The target was thioredoxin, with the sequence: MTTVNLTHDTFESTVTDNPLVLVDFWASYCRPCQAFAPIYERSARTHPDVVHAKVDTQAERELAAAAGIRSIPTILAFRDGVLVYSQAGALPPAVLENLIDQMKSLDMDTVRAKIAARRAATAR

The starting design was a 67-residue minibinder: DPELAAFLAALERLFDQPGDEEAKARFREFFERRGYPPERTERFLRFAEANAGNPEALEFLRRFFAQ

Backbone model:
């Protein structure tokens, strides 16, 4: 498996049609992004069951703006279409491996219940 | 744009009440008028329902469609 480029037009199908999706927002001028790229590519080969998507923030300005990207790299994770992780910063290999393990071990009924409870709590 | 404003209101209703059939109808109507294929419309509905109650996801979709 290799990483896949993600665009404004393919975002929703990628995150809704695949159970495990990572998204790396990057740019060519970004040195931490350059250092993270080989880590992410190796992860994509190691975990073919996880979609490793990349968004070029220079080419996909609208998608990056929609995601509220303020610094790069930023990593999003989706499990069954649910946004479960959002962090700025390149990930060391061990941290990326742990994130993938956590994505796979999530109890999605519990995750959905927590989201619903937060909705009720913020509706004062 | 009153059409966009009505759509964004429907989106907010879906995040509050993911089974709201009137809000889904407004959502589909907006996509149909914009020429979106039905398959894409349904994917966005599934995404909205899966993330209902998550304000980060709501703001993402608001920004996505406001552009």
């Amino acid at each position: 498996m290799t990483t896949v480029n993600l665009t404004h037009d393919t975002f929703e199908s990628t995150v809704t049609d695949n159970p495990l999706v990572l998204v790396d927002f990057w740019a060519s001028y970004c040195r931490p992004c350059q250092a993270f790229a080989p880590i992410y590519e190796r992860s994509a080969r190691t975990h073919p069951d996880v979609v490793h998507a990349k968004v070029d923030t220079q080419a996909e300005r609208e998608l990056a703006a929609a995601a509220g990207i303020r610094s790069i790299p930023t990593i999003l994770a989706f499990r069954d279409g649910v946004l479960v992780y959002s962090q700025a910063g390149a990930l060391p290999p061990a941290v990326l491996e742990n994130l993938i393990d956590q994505m796979k071990s999530l109890d999605m009924d519990t995750v959905r219940a927590k989201i619903a409870a937060r909705r009720a709590a913020t509706a004062r | 744009d009153p059409e966009l404003a009505a759509f964004l209101a429907a989106l907010e209703r879906l995040f509050d009440q993911p089974g709201d059939e009137e809000a889904k109808a407004r959502f589909r109507e907006f996509f149909e008028r914009r020429g979106y294929p039905p398959e894409r419309t349904e994917r966005f509905l599934r995404f909205a329902e899966a993330n209902a109650g998550n304000p980060e996801a709501l703001e993402f979709l608001r920004r996505f469609f406001a552009q």

All structures and effects were computed predictions, and none was measured in the laboratory.

The first variant, R40W with F60D, was predicted to bind much more weakly than the starting design, which remained the parent (the best design so far). Binder R40, in helix 3, had formed a salt bridge with target E12 and a hydrogen bond to the backbone of target H8. Binder F60, in helix 4, had rested against target F11, L63, A66 and A67. The variant could not be placed reliably, plausibly because it removed a charge pair and brought a carboxylate to a hydrophobic patch.

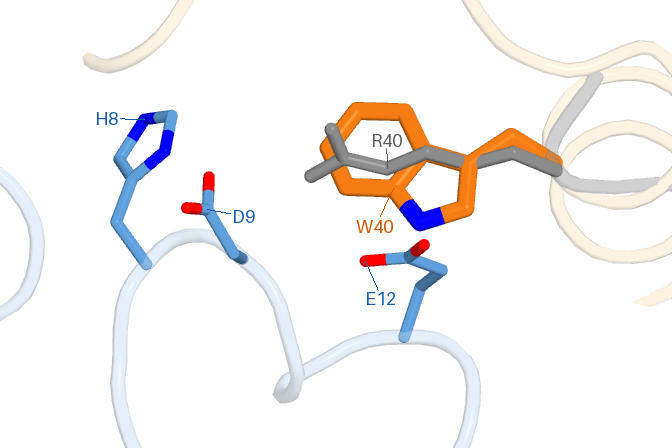
R40W near target H8, D9 and E12, with the variant overlaid on the parent's pose (old side chain gray, new side chain orange, target residues blue). The close-ups each come from a single predicted structure, whose polar contacts are dashed; the discussion ignores those that don't recur across predictions.

With F7L, Q17E and A50V, the binder was predicted to bind more tightly, and this variant became the parent. In helix 3, A50 had only grazed target D80, G81 and V82, whereas the larger valine packed against G81 and V82. Binder positions 7 and 17 made no steady contact before or after. The added packing may have outweighed the loss of the R46 salt bridge to target D17 and the A52 backbone hydrogen bond to target R119, although A50V was not tested alone.

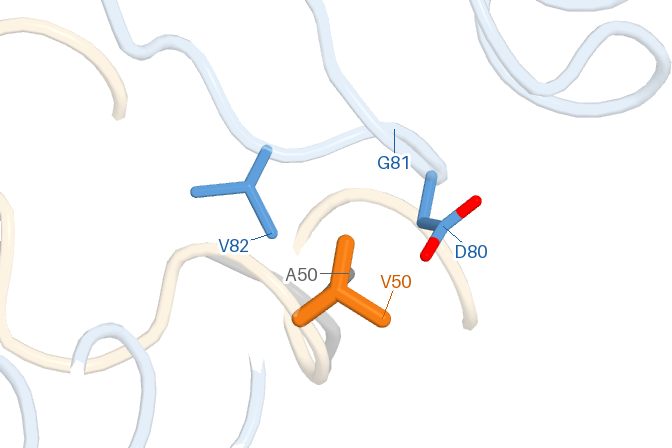
A50V beside target D80, G81 and V82.

Combining R40N and F64D greatly weakened predicted binding, and the parent was kept. Asparagine hydrogen-bonded to target D9 in place of arginine's contacts with target H8 and E12. In helix 4, F64 had packed against target H8, L63 and A66, but aspartate found no lasting partner. The binder shifted, bringing its L7, L8 and F31 onto the target and breaking the salt bridge between its R43 and target D17.

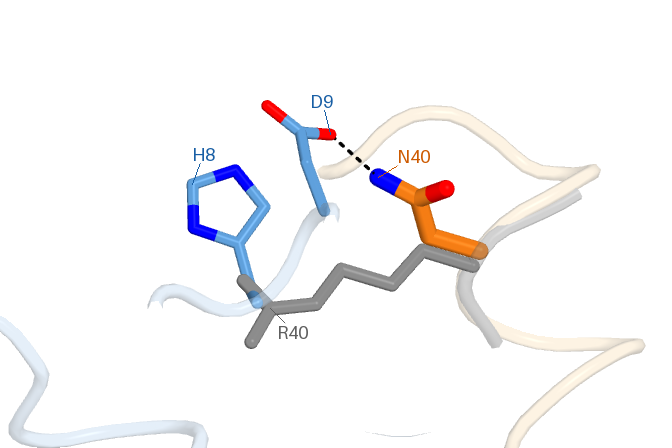
R40N near target H8 and D9, with the parent overlaid on the new pose.

The variant carrying R46K, F47V and F60Y was predicted to bind far more weakly and was dropped. In the parent's helix 3, R46 only brushed target T16, while F47 lay against target V15, T16 and F78. No dependable pose emerged. Valine may have been too short to fill that site, and the tyrosine hydroxyl may have been ill suited to the nonpolar surface under F60.

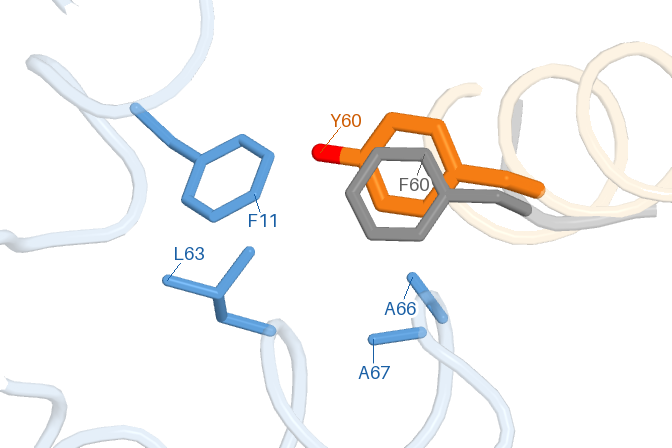
F60Y with target F11, L63, A66 and A67.

R46I, R63S and F64W together gave much weaker predicted binding, leaving the parent unchanged. Binder I46 packed against target T16, and W64 added target F11 to the contacts phenylalanine had made. In helix 4, however, S63 still touched target A66 but lacked arginine's hydrogen bonds to the backbone of target A65 and A66. Binder E56 also lost its packing against target L83, although N54 gained a hydrogen bond there. The new contacts apparently did not repay the losses.

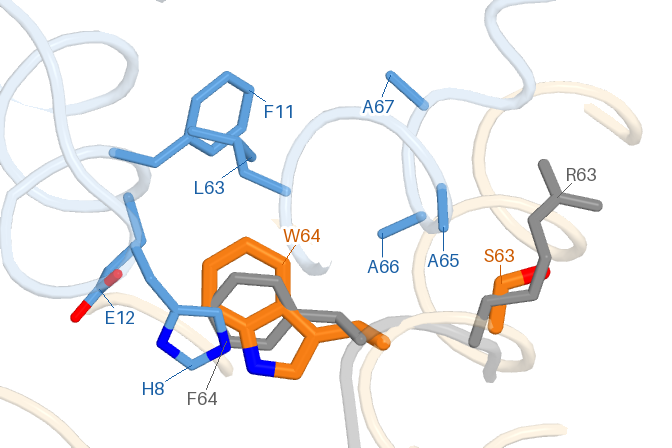
F64W and R63S among target H8, F11, E12, L63, A65, A66 and A67.

When F44H was paired with F60W, the binder was expected to bind much more weakly, and neither edit was kept. F44, in helix 3, had packed against target E12, and F60 had occupied the hydrophobic patch around target F11. The variant's placement was uncertain. Tryptophan may have been too bulky, but its effect could not be separated from that of the more polar histidine.

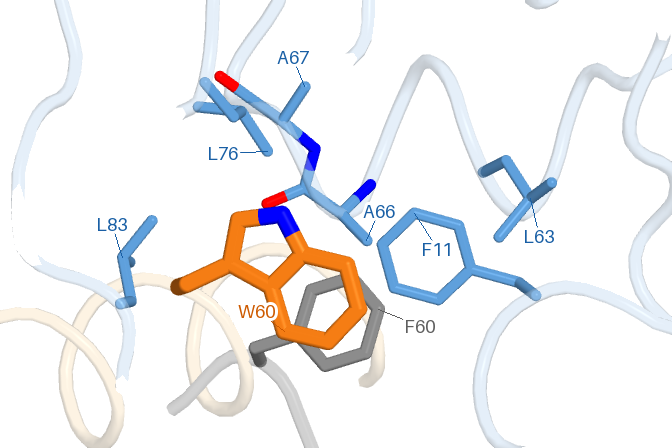
F60W with target F11, L63, A66, A67, L76 and L83.

A variant with D16Q, R43Y and F64Q was set aside after a prediction of far weaker binding. Binder D16, in helix 1, had scarcely reached target R119, whereas R43, in helix 3, had lain along target E12 and S13 and paired with target D17. No reliable complex was obtained. Tyrosine could not supply the positive charge, and glutamine probably replaced the packing of the F64 ring poorly.

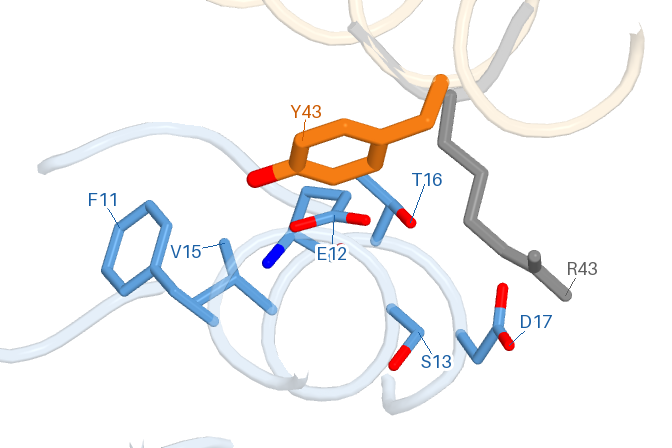
R43Y overlaid on the parent's pose, near target F11, E12, S13, V15, T16 and D17.

The binder edits E12D and F30Y produced a variant predicted to bind more tightly, which became the parent. Neither position 12 in helix 1 nor position 30 in helix 2 made steady contact with the target before or after, so the contacts did not explain the gain.

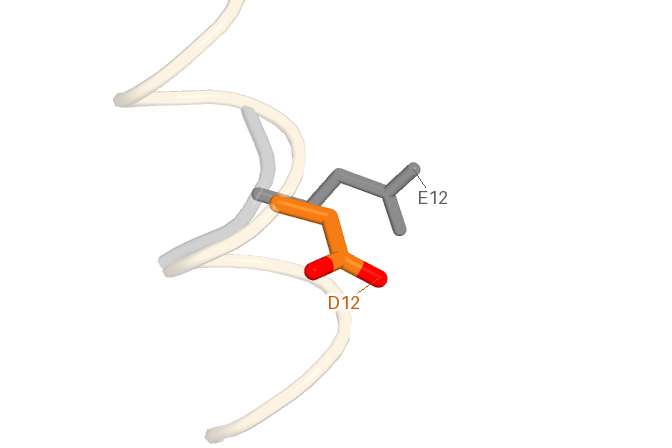
Binder edit E12D, with no target residue close enough to be drawn.

F60Y with F64V was predicted to bind much more weakly than this parent and was not retained. Y60 kept phenylalanine's contacts and added a hydrogen bond to target E12, but V64 gave up the packing against target H8, L63 and A66 for only glancing contact. Binder R40 lost its hydrogen bond to target H8 and its packing on target E12, although R46 regained its salt bridge to target D17. Valine was probably too small, and tyrosine may have disturbed R40 by engaging the same glutamate.

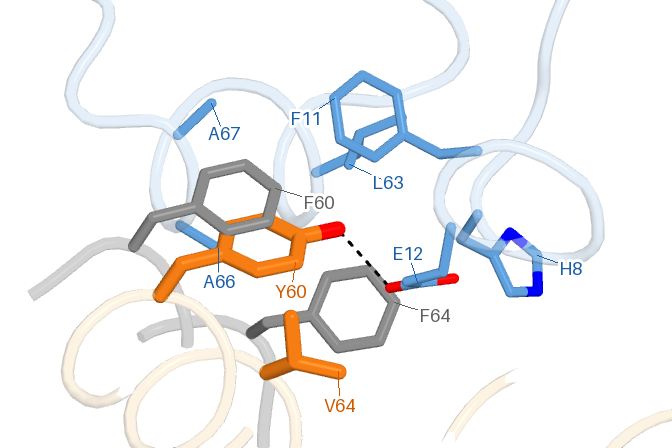
F60Y and F64V with target H8, F11, E12, L63, A66 and A67.

Introducing N51V and E56T sharply weakened predicted binding, so the parent stood. N51, in helix 3, had hydrogen-bonded to the backbone of target G81 and L83. E56, in helix 4, had packed against target L83 and hydrogen-bonded to target S86. The variant had no trustworthy pose, perhaps because a valine side chain cannot form hydrogen bonds and threonine lacks glutamate's reach.

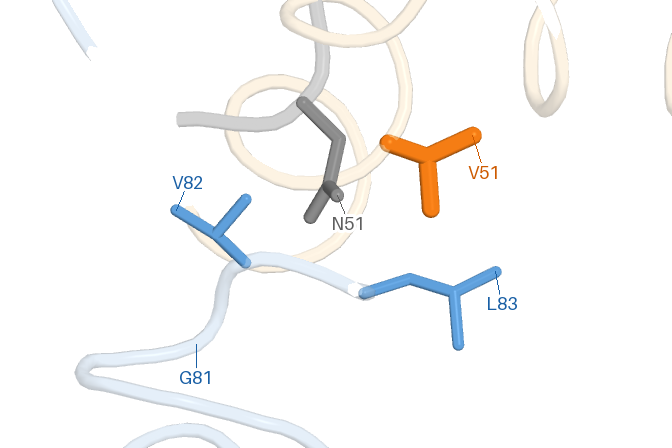
N51V overlaid on the parent's pose, beside target G81, V82 and L83.

The combination of N51E, E56R and R63E was also expected to bind far more weakly and was discarded. It altered the same links to the target strand, along with the R63 hydrogen bonds to target A65 and A66, and could not be positioned with confidence. Asparagine and arginine can donate hydrogen bonds to backbone carbonyls, whereas charged glutamate cannot. This may have contributed, as may the charge reversal at binder position 56.

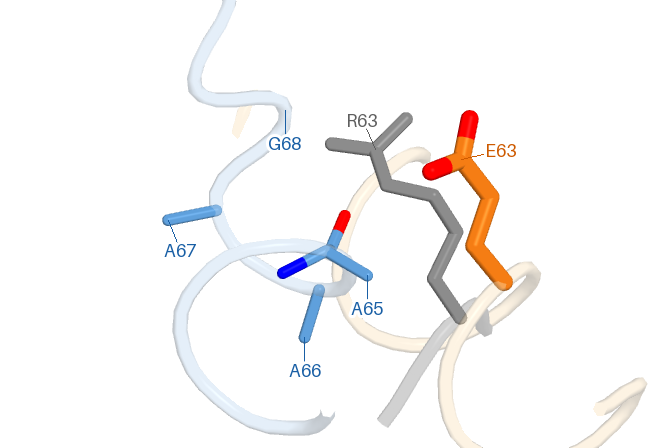
R63E overlaid on the parent's pose, near target A65, A66, A67 and G68.

For R40K with R43I, predicted binding was much weaker, and both arginines were retained. They had formed salt bridges with target E12 and D17, respectively, and no clear binding mode was found without them. Isoleucine removed one charge, while lysine kept the other but may not have reproduced arginine's hydrogen bonding.

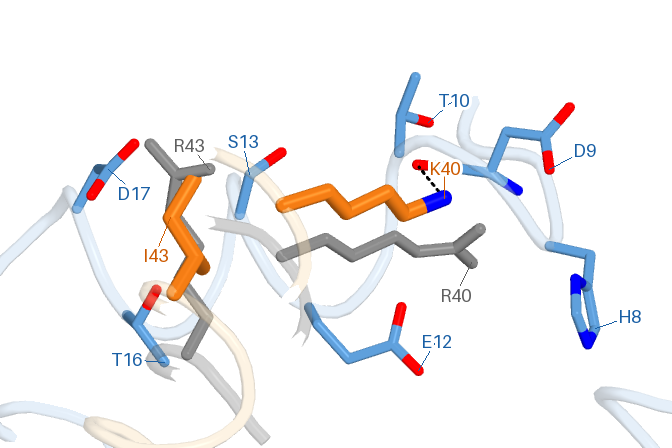
R43I and R40K along target H8, D9, T10, E12, S13, T16 and D17.

V50S and G53Y yielded a variant predicted to bind far more weakly, which was not carried forward. Binder V50 had packed against target G81 and V82, and the loop residue G53 had lightly touched target R118 and R119. The new pose was unreliable. Serine offered less nonpolar surface, and replacing glycine with tyrosine may have strained the loop or crowded the target.

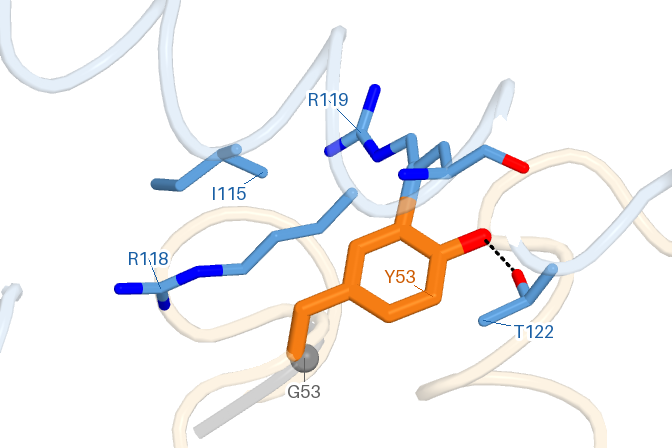
G53Y near target I115, R118, R119 and T122.

With R40K, R63W and Q67H, modelled binding was much weaker, and the parent was kept. Binder R40 had paired with target E12, and R40, R63 and the terminal Q67 had hydrogen-bonded to the target backbone at H8, at A65 and A66, and at E62, respectively. No convincing pose remained, suggesting that the replacements did not preserve these polar links.

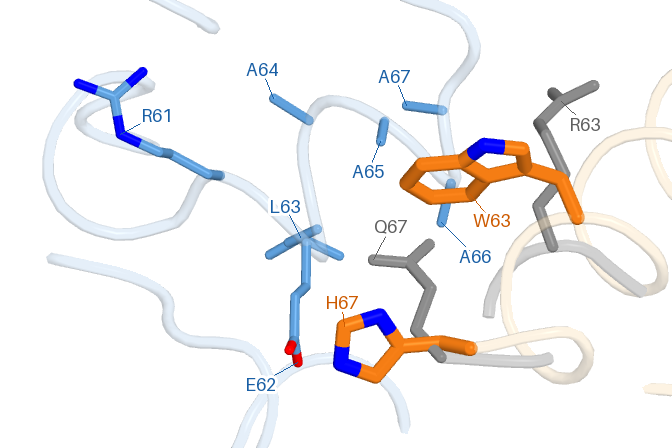
R63W and Q67H overlaid on the parent's pose, along target R61 through A67.

The R43H and V50M variant was predicted to bind much more weakly and was dropped. H43 still touched target S13, but lost target E12 and made a hydrogen bond to target D17 in place of the salt bridge, which binder R46 took up. M50 packed against target T16 and G81 rather than G81 and V82, and binder E56 lost its hold on target L83 and S86. The longer methionine may have eased the binder away from that strand, though the histidine could also have been responsible.

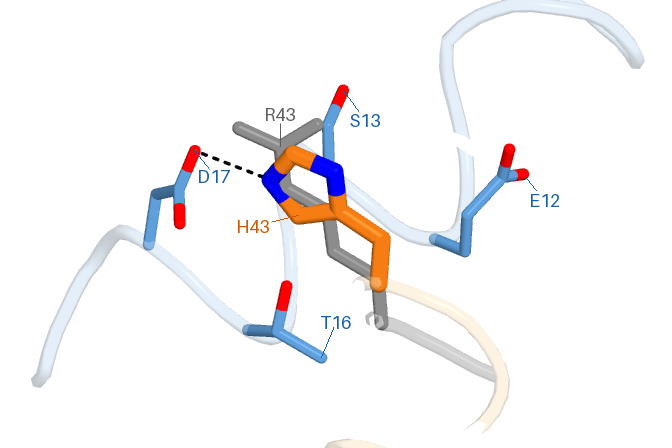
R43H with target E12, S13, T16 and D17.

L14I, D16E and F47L gave tighter predicted binding and were carried forward. Where F47 had contacted target V15, T16 and F78, leucine packed against target E12, T16 and G81. In helix 1, position 14 made no steady contact and position 16 remained marginal. Binder R43 gained packing on target T16 and the F64 backbone bonded to target H8, while R40 and Q67 lost their hydrogen bonds to the target backbone. Leucine may have let helix 3 settle more favorably, but its contribution was not isolated.

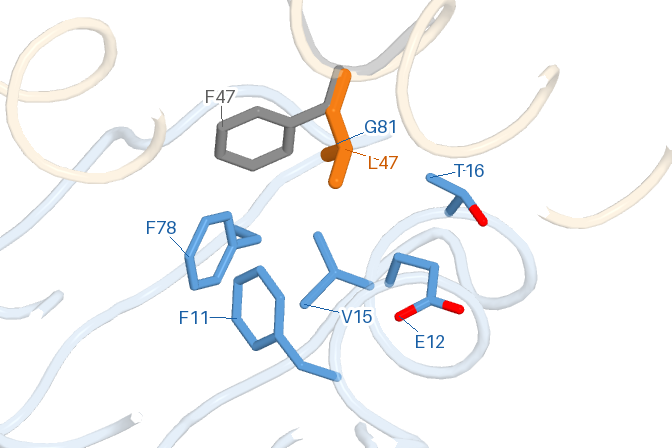
F47L among target F11, E12, V15, T16, F78 and G81.

After P18E, R63Y and F64H, the binder was expected to bind far more weakly, so the parent stayed. The loop residue P18 had packed against target R119, R63 had bonded to the backbone of target A66, and F64 had covered target H8, F11, L63 and A66. The variant could not be placed reliably. Histidine may have been too polar for this patch, and tyrosine a poor stand-in for arginine.

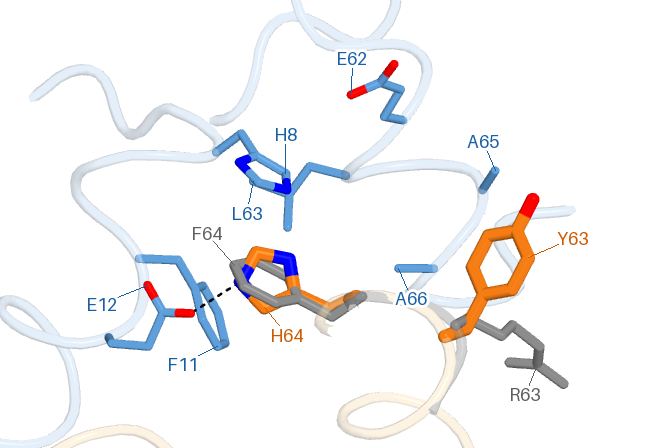
F64H and R63Y near target H8, F11, E12, E62, L63, A65 and A66.

A variant with E16D and E32A was predicted to bind about as tightly as the parent, which was retained. Either acidic residue at binder position 16 only skimmed the target near R119, and position 32 in helix 2 had no steady contact. The reversal suggested that D16E had contributed little to the earlier gain.

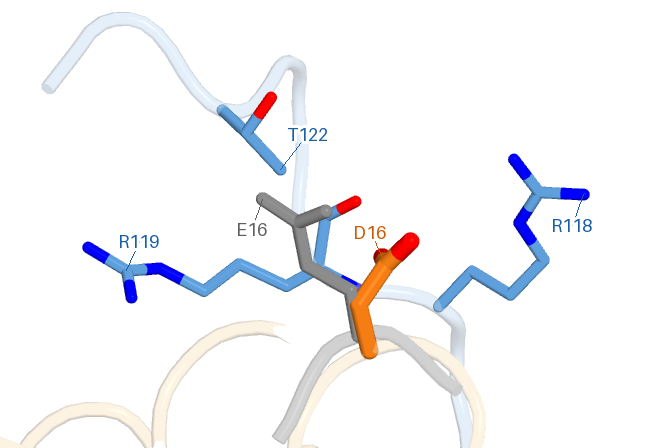
E16D near target R118, R119 and T122.

Y36E with L61M was predicted to bind more tightly and became the parent. Neither the loop position 36 nor position 61 in helix 4 contacted the target steadily, before or after. Binder F60 gained packing against target L63, while F64 lost its backbone hydrogen bond to target H8 and its contact with target F11. A small adjustment of helix 4 was possible, but the contacts gave no clear explanation.

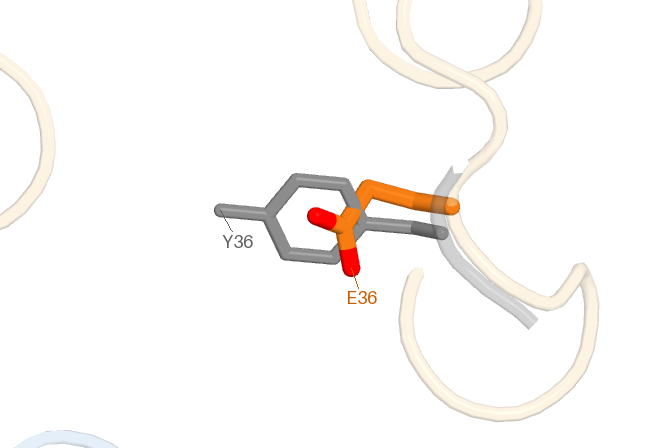
Y36E, with no target residue near enough to be drawn.

This variant was the best design overall, with the sequence: DPELAALLAALDRIFEEPGDEEAKARFREYFERRGEPPERTERFLRLAEVNAGNPEALEFMRRFFAQ

It carried F7L, E12D, L14I, D16E, Q17E, F30Y, Y36E, F47L, A50V and L61M. Its interface was modelled with confidence, and it was predicted to bind much more tightly than the starting design.

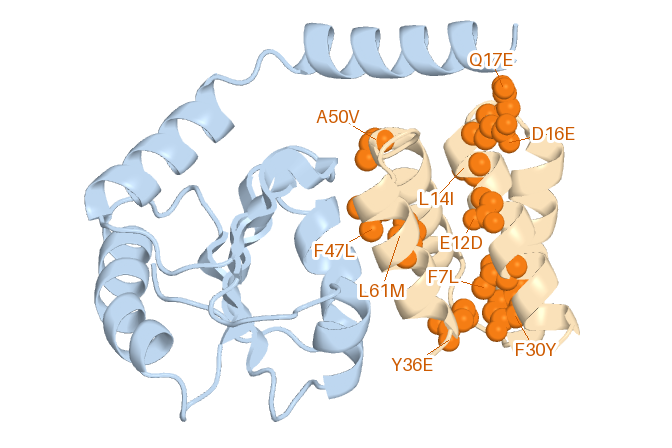
The final complex, with the target in pale blue, the binder in pale orange and side chains that differ from the start as orange spheres.

Overall, the predictions favored an interface carried by binder helices 3 and 4. Phenylalanines at binder positions 60 and 64 suited the largely hydrophobic surface of target H8, F11, L63, A66 and A67, and arginines at 40 and 43 suited the acidic target E12 and D17. Moderately sized aliphatic residues, L47 and V50, fitted against target V15, T16, G81 and V82. Around these contacts, the favored designs kept F44 against target E12, N51, R63 and Q67 as hydrogen-bond partners for the target backbone, and E56 for target S86.

The predictions disfavored variants that made binder position 60 or 64 larger, smaller or more polar, replaced R40, R43 or R63, or removed the hydrogen bonds to the target strand. Because edits always came in groups, these preferences were inferred rather than isolated. Every predicted gain left those anchoring residues in place and came with modest changes at positions 47 and 50 or with edits away from the main interface.